Nanobody mutations against a DUF1871 family protein

The binder covers a surface of helices and loops on its target, a DUF1871 family protein from Ignavibacteria bacterium, where hydrophobic side chains lie among acidic ones. It is a nanobody of 124 residues, with binding loops CDR1, CDR2 and CDR3. All structures and effects on binding described here are computed, not measured.

Target sequence: MSKYLFNKINEILARWNPLDVPHFIASDEYKSYVNDIVSQGKDFDKIRSELKRILVDQMGLTFSDDIPEHSLDLDNVAKEIFNVL

Starting nanobody: QVKLEESGGGSVQTGGSLRLTCAASGRTSDILFMGWFRQAPGKEREFVSGILLKSGTIGYADSVKGRFTISRDNAKNTVDLQMNSLKPEDTAIYYCAAKVRDRELNYRENRYYWGQGTQVTVSS

Modelled complex:
């Protein structure tokens, strides 16, 4: 994976910032997830599913597709990532 | 609920050191982040340093890098801020903050809890 693509995906994740932490932390926190997300390929549903697993399993956040704000937020970040792959 | 209690504030001369401690109690297993913010008179509260408890990721505001060190004690749910090479511009009320997991409407807007604040004064 190119350094350019890594940085683009990390910038999207840091802006998304699902842990809602200060930017001094956000820019470093999400780097470890970039490879797992990119490995899904240019497939919106696979990217979205991986982001959901990361939210719940790695970050320990609660998520429900039945809550419109949760679902819309995840769709938006997955689309951003899809568009740069 | 989570309660935060700060200690260790005080007055020192320029170049001096202080160590702040924040102790968390209550439902501490839900804490995602612990850190320090500060507010000088007439200014907005600003981030100083913080740590994500699961990953261990640490951040510092640029103005304190190299002078302040954050550390934690998992067994006691405490976070310490060692402040070295203090300057008059570090004078402020220092607040401990914790971001706690919330299952409510927006998973990205986890609840913040704040301590009462502890005064740090650095004289010339």
């Amino acid at each position: 994976m190119s350094k350019y693509l890594f940085n683009k995906i990390n910038e999207i994740l840091a802006r998304w910032n699902p842990l809602d932490v200060p930017h001094f932390i956000a820019s470093d926190e999400y780097k470890s997830y970039v490879n797992d997300i990119v490995s899904q390929g240019k497939d919106f549903d696979k990217i979205r599913s991986e982001l959901k697993r990361i939210l719940v399993d790695q970050m320990g956040l609660t998520f429900s597709d039945d809550i419109p704000e949760h679902s819309l937020d995840l769709d938006n970040v997955a689309k951003e990532i899809f568009n740069v792959l | 609920q989570v309660k935060l209690e700060e200690s260790g504030g005080g007055s020192v001369q320029t170049g001096g050191s202080l160590r702040l401690t924040c102790a968390a109690s209550g439902r501490t297993s839900d804490i995602l982040f612990m850190g320090w913010f500060r507010q000088a008179p007439g200014k907005e509260r600003e981030f100083v340093s913080g740590i994500l408890l699961k990953s261990g990721t640490i951040g510092y505001a640029d103005s304190v890098k190299g002078r302040f060190t954050i550390s934690r004690d998992n067994a006691k749910n405490t976070v310490d801020l060692q402040m070295n090479s203090l300057k008059p511009e570090d004078t402020a009320i220092y607040y401990c903050a914790a971001k706690v997991r919330d299952r409510e409407l927006n998973y990205r807007e986890n609840r913040y809890y704040w301590g009462q604040g502890t005064q740090v004064t650095v004289s010339s």

Residues are numbered sequentially along each chain, not by an antibody scheme. Every mutation is in the binder, and each variant is built on and compared with the reference, meaning the best design so far.

1. Given phenylalanine in place of Tyr107, the model expects essentially unaltered binding. This CDR3 tyrosine packs against the target's Pro18, Leu55, Leu61, Phe63 and His70, and hydrogen-bonds to Asp73. Phenylalanine keeps the packing but loses the hydrogen bonds, while the binder's Leu105 gains a backbone bond to the target's Thr62. The hydroxyl appears dispensable here. The starting design remains the reference.

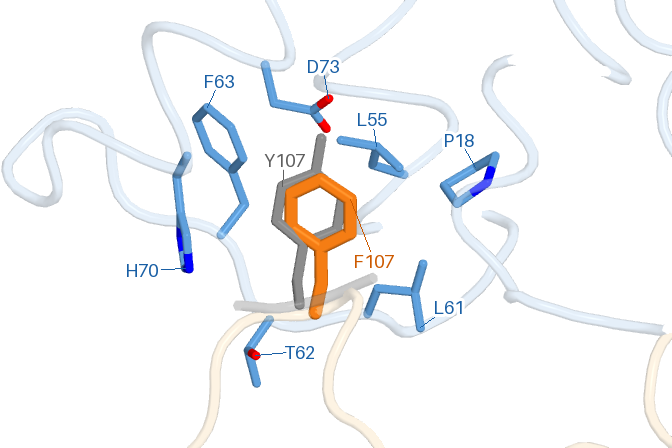
Phenylalanine in place of Tyr107 near the target's Leu55, Leu61, Phe63, His70 and Asp73, with the old side chain gray, the new one orange and target residues blue. In every panel, a dashed line is a polar contact in that particular model; the text goes by what most predictions agree on, which may be fewer bonds.

2. For arginine in place of Glu109, the prediction is no real difference. The CDR3 glutamate only grazes the target's Asp20. Reversing its charge might seem attractive beside an acid, but the arginine finds no stable partner, and the binder's Ala61 loses contact with the target's Phe24. The mutation is not kept.

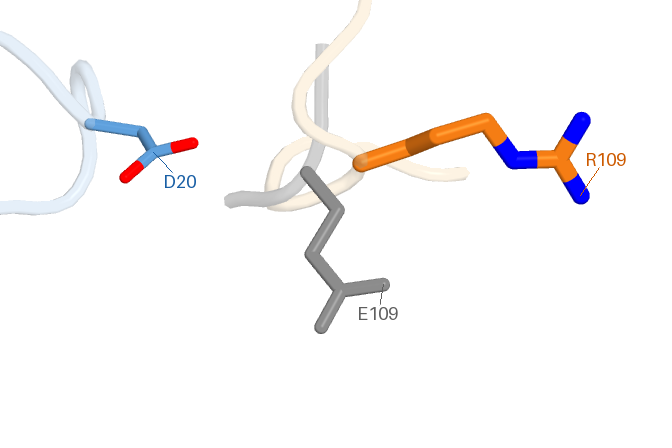
Arginine in place of Glu109, shown with the target's Asp20.

3. With phenylalanine in place of Asn110, the binder is predicted to grip the target better. The CDR3 asparagine hardly reaches the target's Leu61, whereas the ring packs against Leu19, Asp20 and Leu61. The binder's Lys99 also gains hydrogen bonds to the backbone of Leu19 and Asp20, though Phe33 and Lys54 lose some packing. Covering the target's leucines with a hydrophobic ring probably explains the gain. This variant becomes the reference.

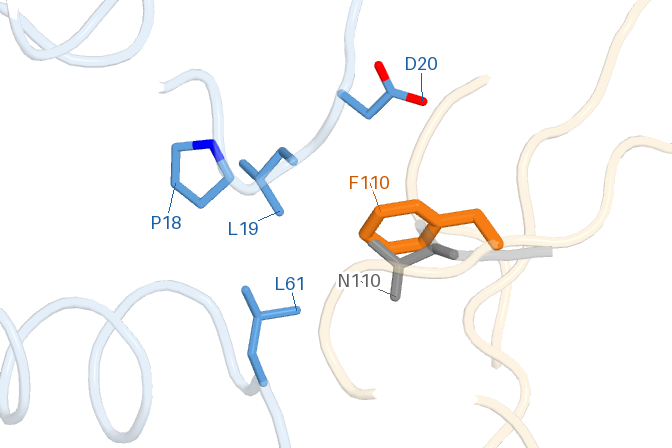
Phenylalanine in place of Asn110, shown with the target's Pro18, Leu19, Asp20 and Leu61.

4. When aspartate is put in place of Tyr107, binding is expected to weaken. The ring's packing against the target's Leu55, Leu61, Phe63 and His70 disappears, as does the bond to Asp73, leaving only a backbone hydrogen bond to Thr62. The binder's neighboring Arg108 loses its hold on the target's Trp16 and Asn17. A short, negative side chain seems ill suited to a largely hydrophobic site bordered by an acid. The reference stands.

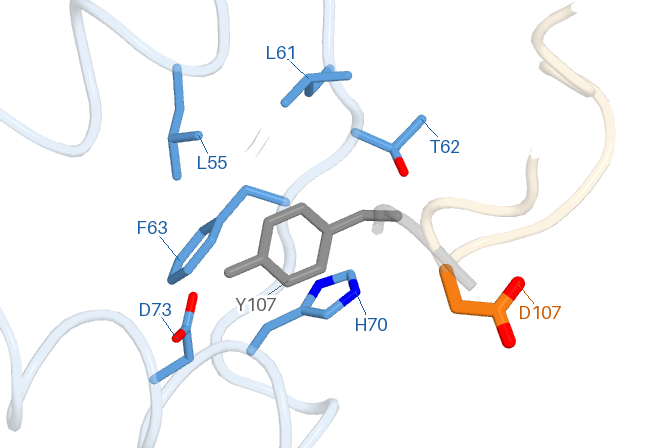
Aspartate in place of Tyr107, shown with the target's Leu55, Leu61, Phe63, His70 and Asp73.

5. In silico, tyrosine in place of Leu52 should lower affinity sharply. This CDR2 leucine nestles against the target's Leu19, Val21, Ile25 and the side chain of Glu29. With tyrosine, the binder cannot be placed reliably, so there are no new contacts to read. A broad, rigid ring may simply not fit. Leucine stays.

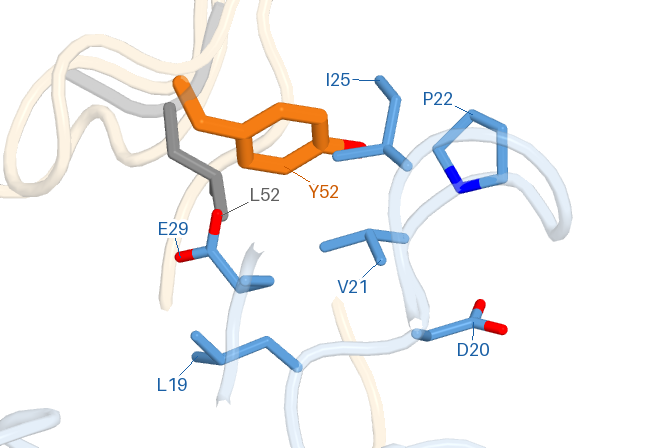
Tyrosine in place of Leu52, shown with the target's Leu19, Val21, Ile25 and Glu29.

6. The variant with histidine in place of Leu52 has an estimated affinity far below that of the reference. Again, leucine's contacts with the target's Leu19, Val21, Ile25 and Glu29 give way to an uncertain binding arrangement. Histidine is smaller than tyrosine, so the trouble may lie in the flat shape or polarity they share. It is discarded.

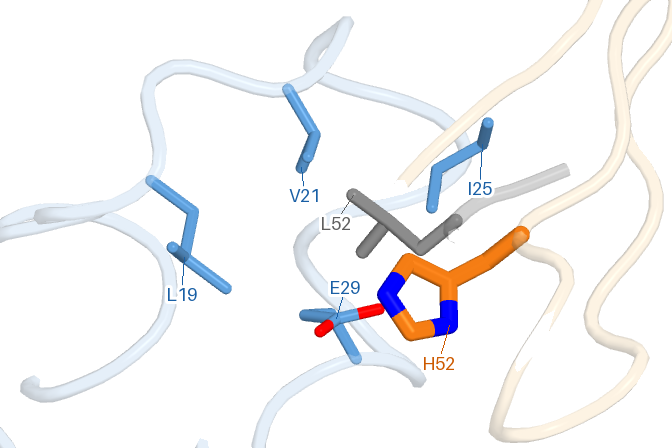
Histidine in place of Leu52, shown with the target's Leu19, Val21, Ile25 and Glu29.

7. Given threonine in place of Asn106 and phenylalanine in place of Tyr107, the model expects diminished binding. In CDR3, Asn106 hydrogen-bonds to the target's His70, which threonine only brushes. Phenylalanine retains most of the ring's packing but cannot bond to Asp73. Its earlier neutrality casts suspicion on the threonine, although that was on a different reference, and the losses may add up. Neither is kept.

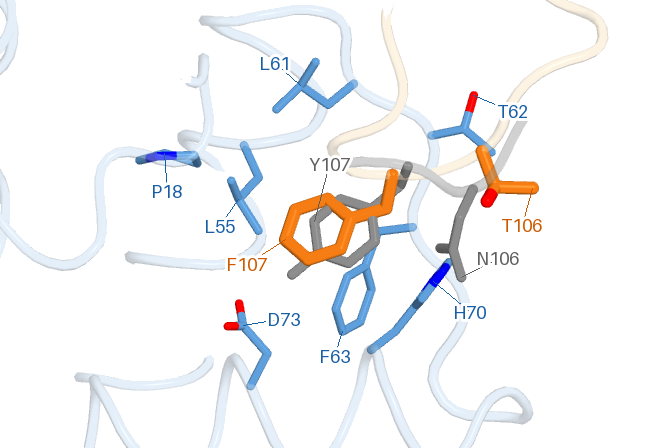
Threonine in place of Asn106 and phenylalanine in place of Tyr107, shown with the target's Leu61, Phe63, His70 and Asp73.

8. For leucine in place of Phe33, the prediction is better binding. The CDR1 ring rests on the target's Pro22 and Ile25, while leucine lies against Val21 and Ile25. The binder's Lys99 gains packing with the target's Asp20, and Tyr107 loses it with Thr62. These modest exchanges suggest a more comfortable fit for a medium-sized aliphatic side chain. This variant becomes the reference.

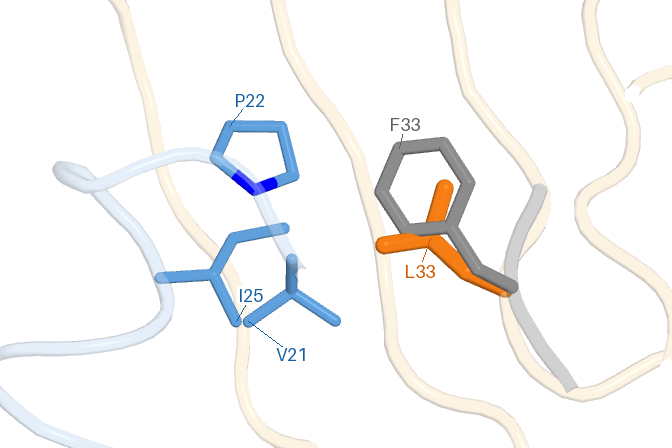
Leucine in place of Phe33, shown with the target's Val21, Pro22 and Ile25.

9. With arginine in place of Ser55 and tyrosine in place of Asn106, the binder is predicted to grip the target worse. In CDR2, arginine replaces serine's hydrogen bond to the target's Glu29 with a salt bridge and also bonds to Ser32. Tyrosine, however, gives up the bond Asn106 makes here to the target's Glu69 and scarcely meets Thr62. The binder's Arg108 loses contacts too. Neither mutation can be blamed alone, and both are dropped.

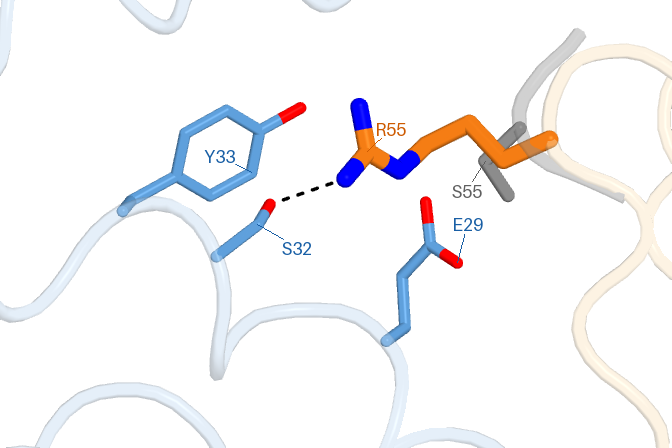
Arginine in place of Ser55, shown with the target's Glu29, Ser32 and Tyr33.

10. When tyrosine is put in place of Leu52 on the current reference, binding is expected to weaken severely. Leucine packs against the target's Val21, Ile25 and Glu29, but tyrosine again yields no dependable model of the complex. Shrinking the binder's residue 33, which touches the same patch, apparently has not made room for a ring. The reference is unchanged.

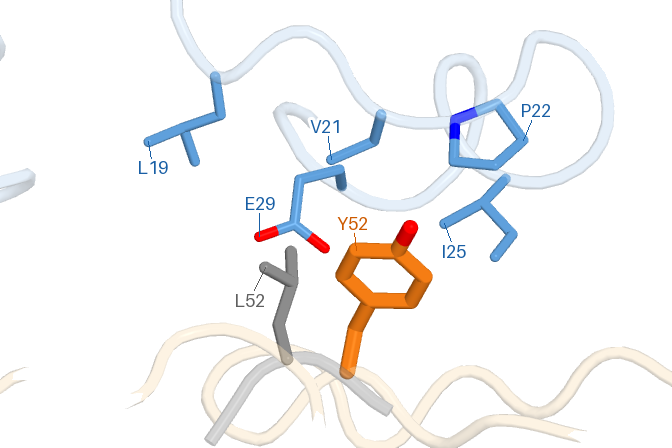
Tyrosine in place of Leu52, shown with the target's Val21, Pro22, Ile25 and Glu29.

11. In silico, arginine in place of Leu52 with valine in place of Arg101 should lower affinity greatly. The new arginine forms a salt bridge with the target's Glu29 but loses Val21, and the binder's Leu33 and framework Phe47 shed packing on the same hydrophobic patch. In CDR3, valine cannot make Arg101's hydrogen bond to the backbone of the target's Met59. Either change could be costly, and the salt bridge does not compensate. Neither is retained.

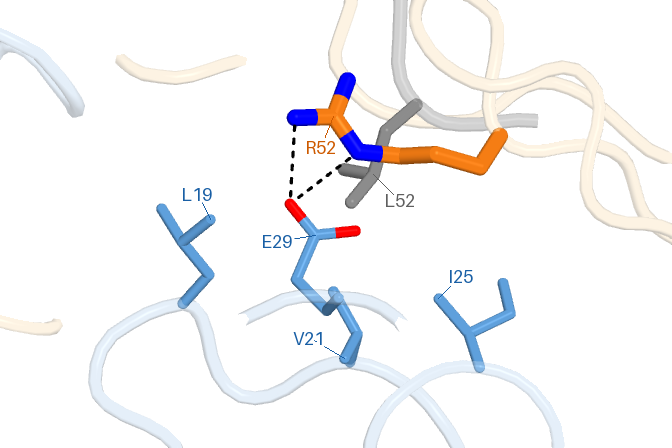
Arginine in place of Leu52, shown with the target's Leu19, Val21, Ile25 and Glu29.

12. The variant with lysine in place of Ile58 has an estimated affinity below that of the reference. This CDR2 isoleucine makes only glancing contact with the target's Ile25, and lysine is similarly distant from Phe24 and Ile25. The contacts do not explain the decline. Isoleucine stays.

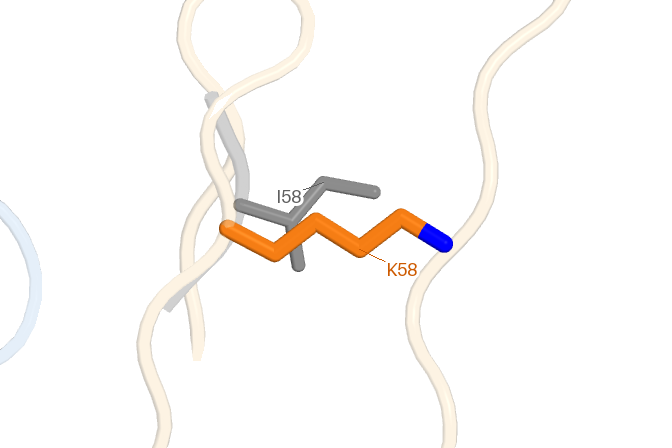
Lysine in place of Ile58, with no target residue close enough to be drawn.

13. Given methionine in place of Leu52 and phenylalanine in place of Leu105, the model expects improved binding. Methionine preserves the packing against the target's Val21, Ile25 and Glu29, and its flexible, nonpolar chain may adapt where rings could not. In CDR3, Leu105 has no lasting contact, and phenylalanine just skims the target's Thr62. The binder's Leu33 and Arg108 lose a little packing, so the contacts reveal neither the source of the gain nor which mutation supplies it. Both enter the new reference.

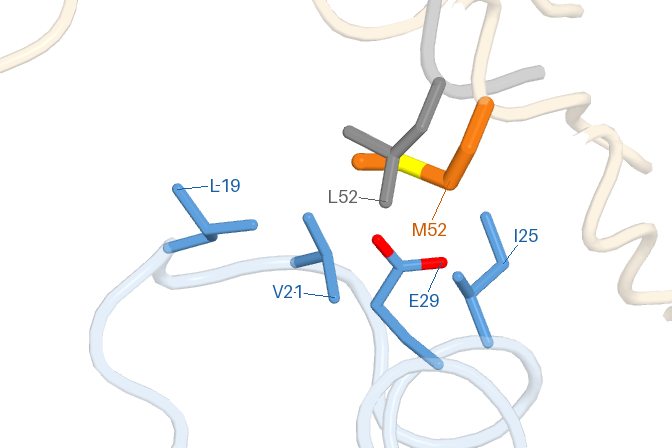
Methionine in place of Leu52, shown with the target's Leu19, Val21, Ile25 and Glu29.

14. For valine in place of Leu33, the prediction is worse binding. Leucine packs against the target's Ile25, whereas the shorter valine hardly reaches Val21 or Ile25. Although going from phenylalanine to leucine helped, shrinking further probably leaves a gap. Leucine is retained.

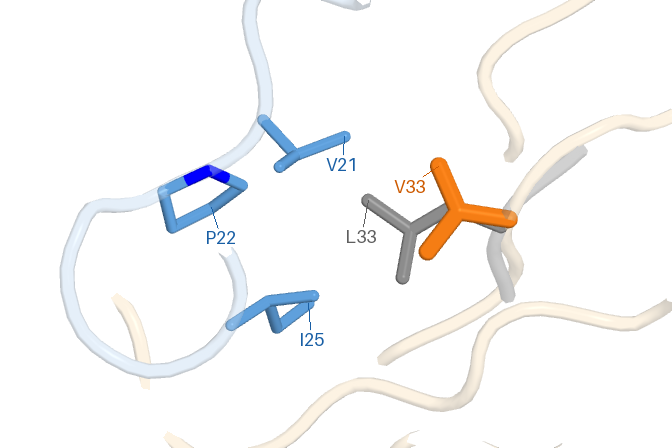
Valine in place of Leu33, shown with the target's Val21, Pro22 and Ile25.

15. With tyrosine in place of Leu33 and isoleucine in place of Tyr107, the binder is predicted to grip the target worse. The new tyrosine extends the contact from the target's Ile25 to Val21 and Pro22. Isoleucine keeps Thr62 and His70 but loses Leu55, Leu61, Phe63 and Asp73, and the binder's Arg108 lets go of the target's backbone at Trp16 and Asn17. Either the lost contacts or the return of a ring at position 33 could be responsible. The reference stands.

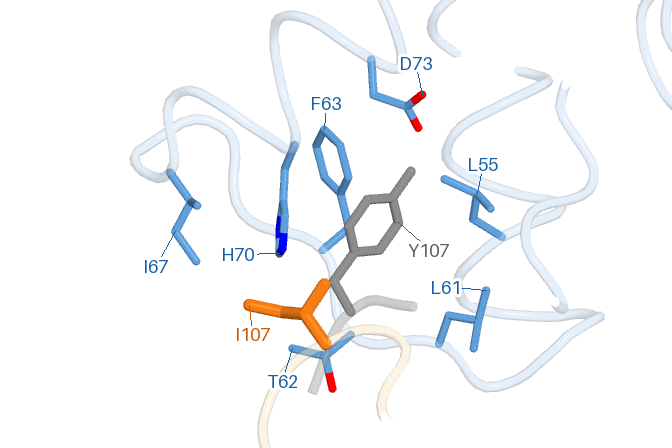
Isoleucine in place of Tyr107, shown with the target's Leu55, Leu61, Thr62, Phe63, His70 and Asp73.

16. When tyrosine is put in place of Thr57 and histidine in place of Phe105, binding is expected to weaken greatly. In CDR2, threonine packs against the target's Asp28 and Glu29 and hydrogen-bonds to Glu29; tyrosine keeps the packing without the bond. Histidine, like phenylalanine, only skims the target's Thr62. The lost bond is a plausible cause, but the mutations are not tested separately. Both are dropped.

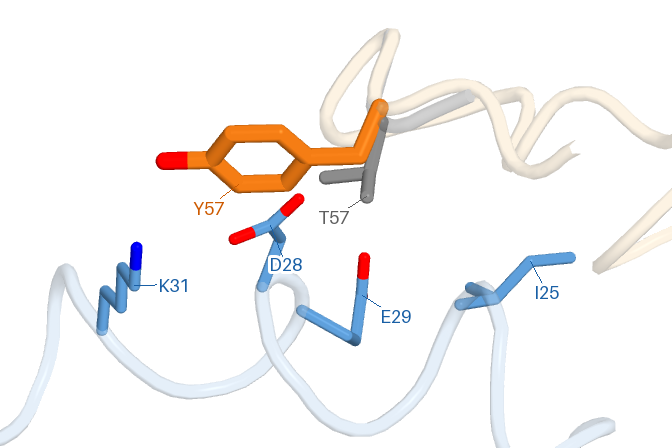
Tyrosine in place of Thr57, shown with the target's Ile25, Asp28, Glu29 and Lys31.

17. In silico, tyrosine in place of Phe105 with isoleucine in place of Tyr107 should leave affinity about the same. Position 105 still grazes the target's Thr62. Isoleucine trades Tyr107's broad packing and hydrogen bonds for a faint touch on the target's His70, and the binder's Arg108 loses its bond to Asn17. The contacts do not explain why this costs so little, and the result cautions against blaming isoleucine for the decline in variant 15. The reference is unchanged.

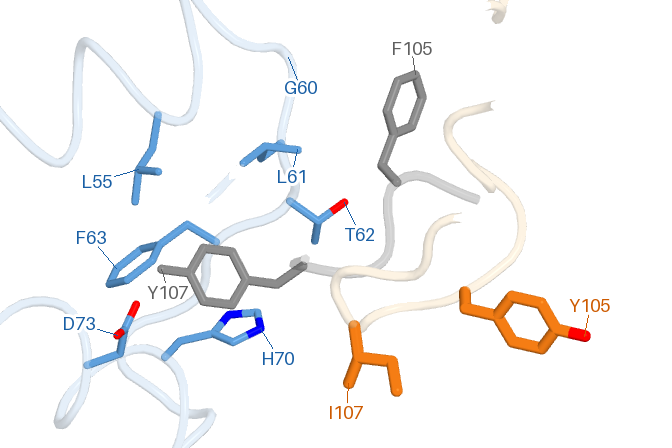
Tyrosine in place of Phe105 and isoleucine in place of Tyr107, shown with the target's Leu61, Thr62, Phe63, His70 and Asp73.

The best design overall is variant 13, which carries Leu33, Met52, Phe105 and Phe110. It is predicted to bind far better than the starting nanobody, and its interface is modelled with confidence.

Final nanobody: QVKLEESGGGSVQTGGSLRLTCAASGRTSDILLMGWFRQAPGKEREFVSGIMLKSGTIGYADSVKGRFTISRDNAKNTVDLQMNSLKPEDTAIYYCAAKVRDREFNYREFRYYWGQGTQVTVSS

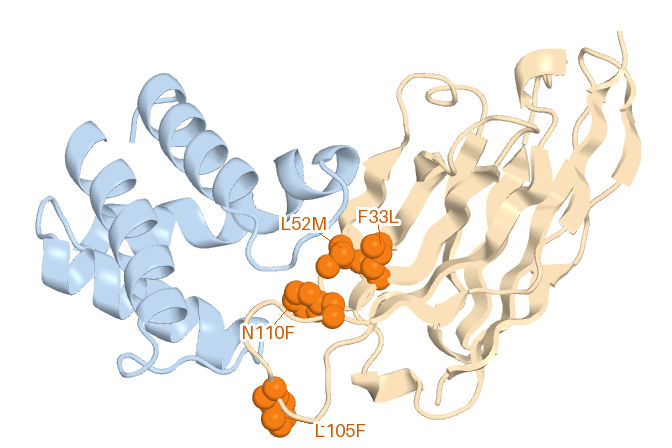
The final complex, with the target pale blue, the binder pale orange and side chains that differ from the start as orange spheres.

The predictions favor well-fitted hydrophobic side chains over the target's stretch from Leu19 to Ile25. Binder position 33 does best with leucine, ahead of the larger phenylalanine and the smaller valine. Position 52 suits leucine or methionine, while tyrosine and histidine there are the clearest things to avoid. Framework Phe47 covers the target's Pro22, Phe24 and Ile25, and phenylalanine at position 110 spans its Leu19 and Leu61.

At binder position 107, tyrosine or phenylalanine covers the target's Leu55, Leu61, Phe63 and His70. Aspartate is disfavored, but isoleucine is tolerated alongside Tyr105, so a ring may not be essential.

Around this packing, the favored design meets the target's acids with polar partners: Ser55 and Thr57 bond to Glu29, Lys99 pairs with Asp20, and Arg108 with Asp73. The binder's Lys54 and Arg101 bond to the target's backbone. These roles, like the value of Asn106, are inferred without isolated tests. Extra positive charge is no shortcut on this acidic surface, since no variant introducing arginine or lysine is predicted to bind better, even when a new salt bridge forms.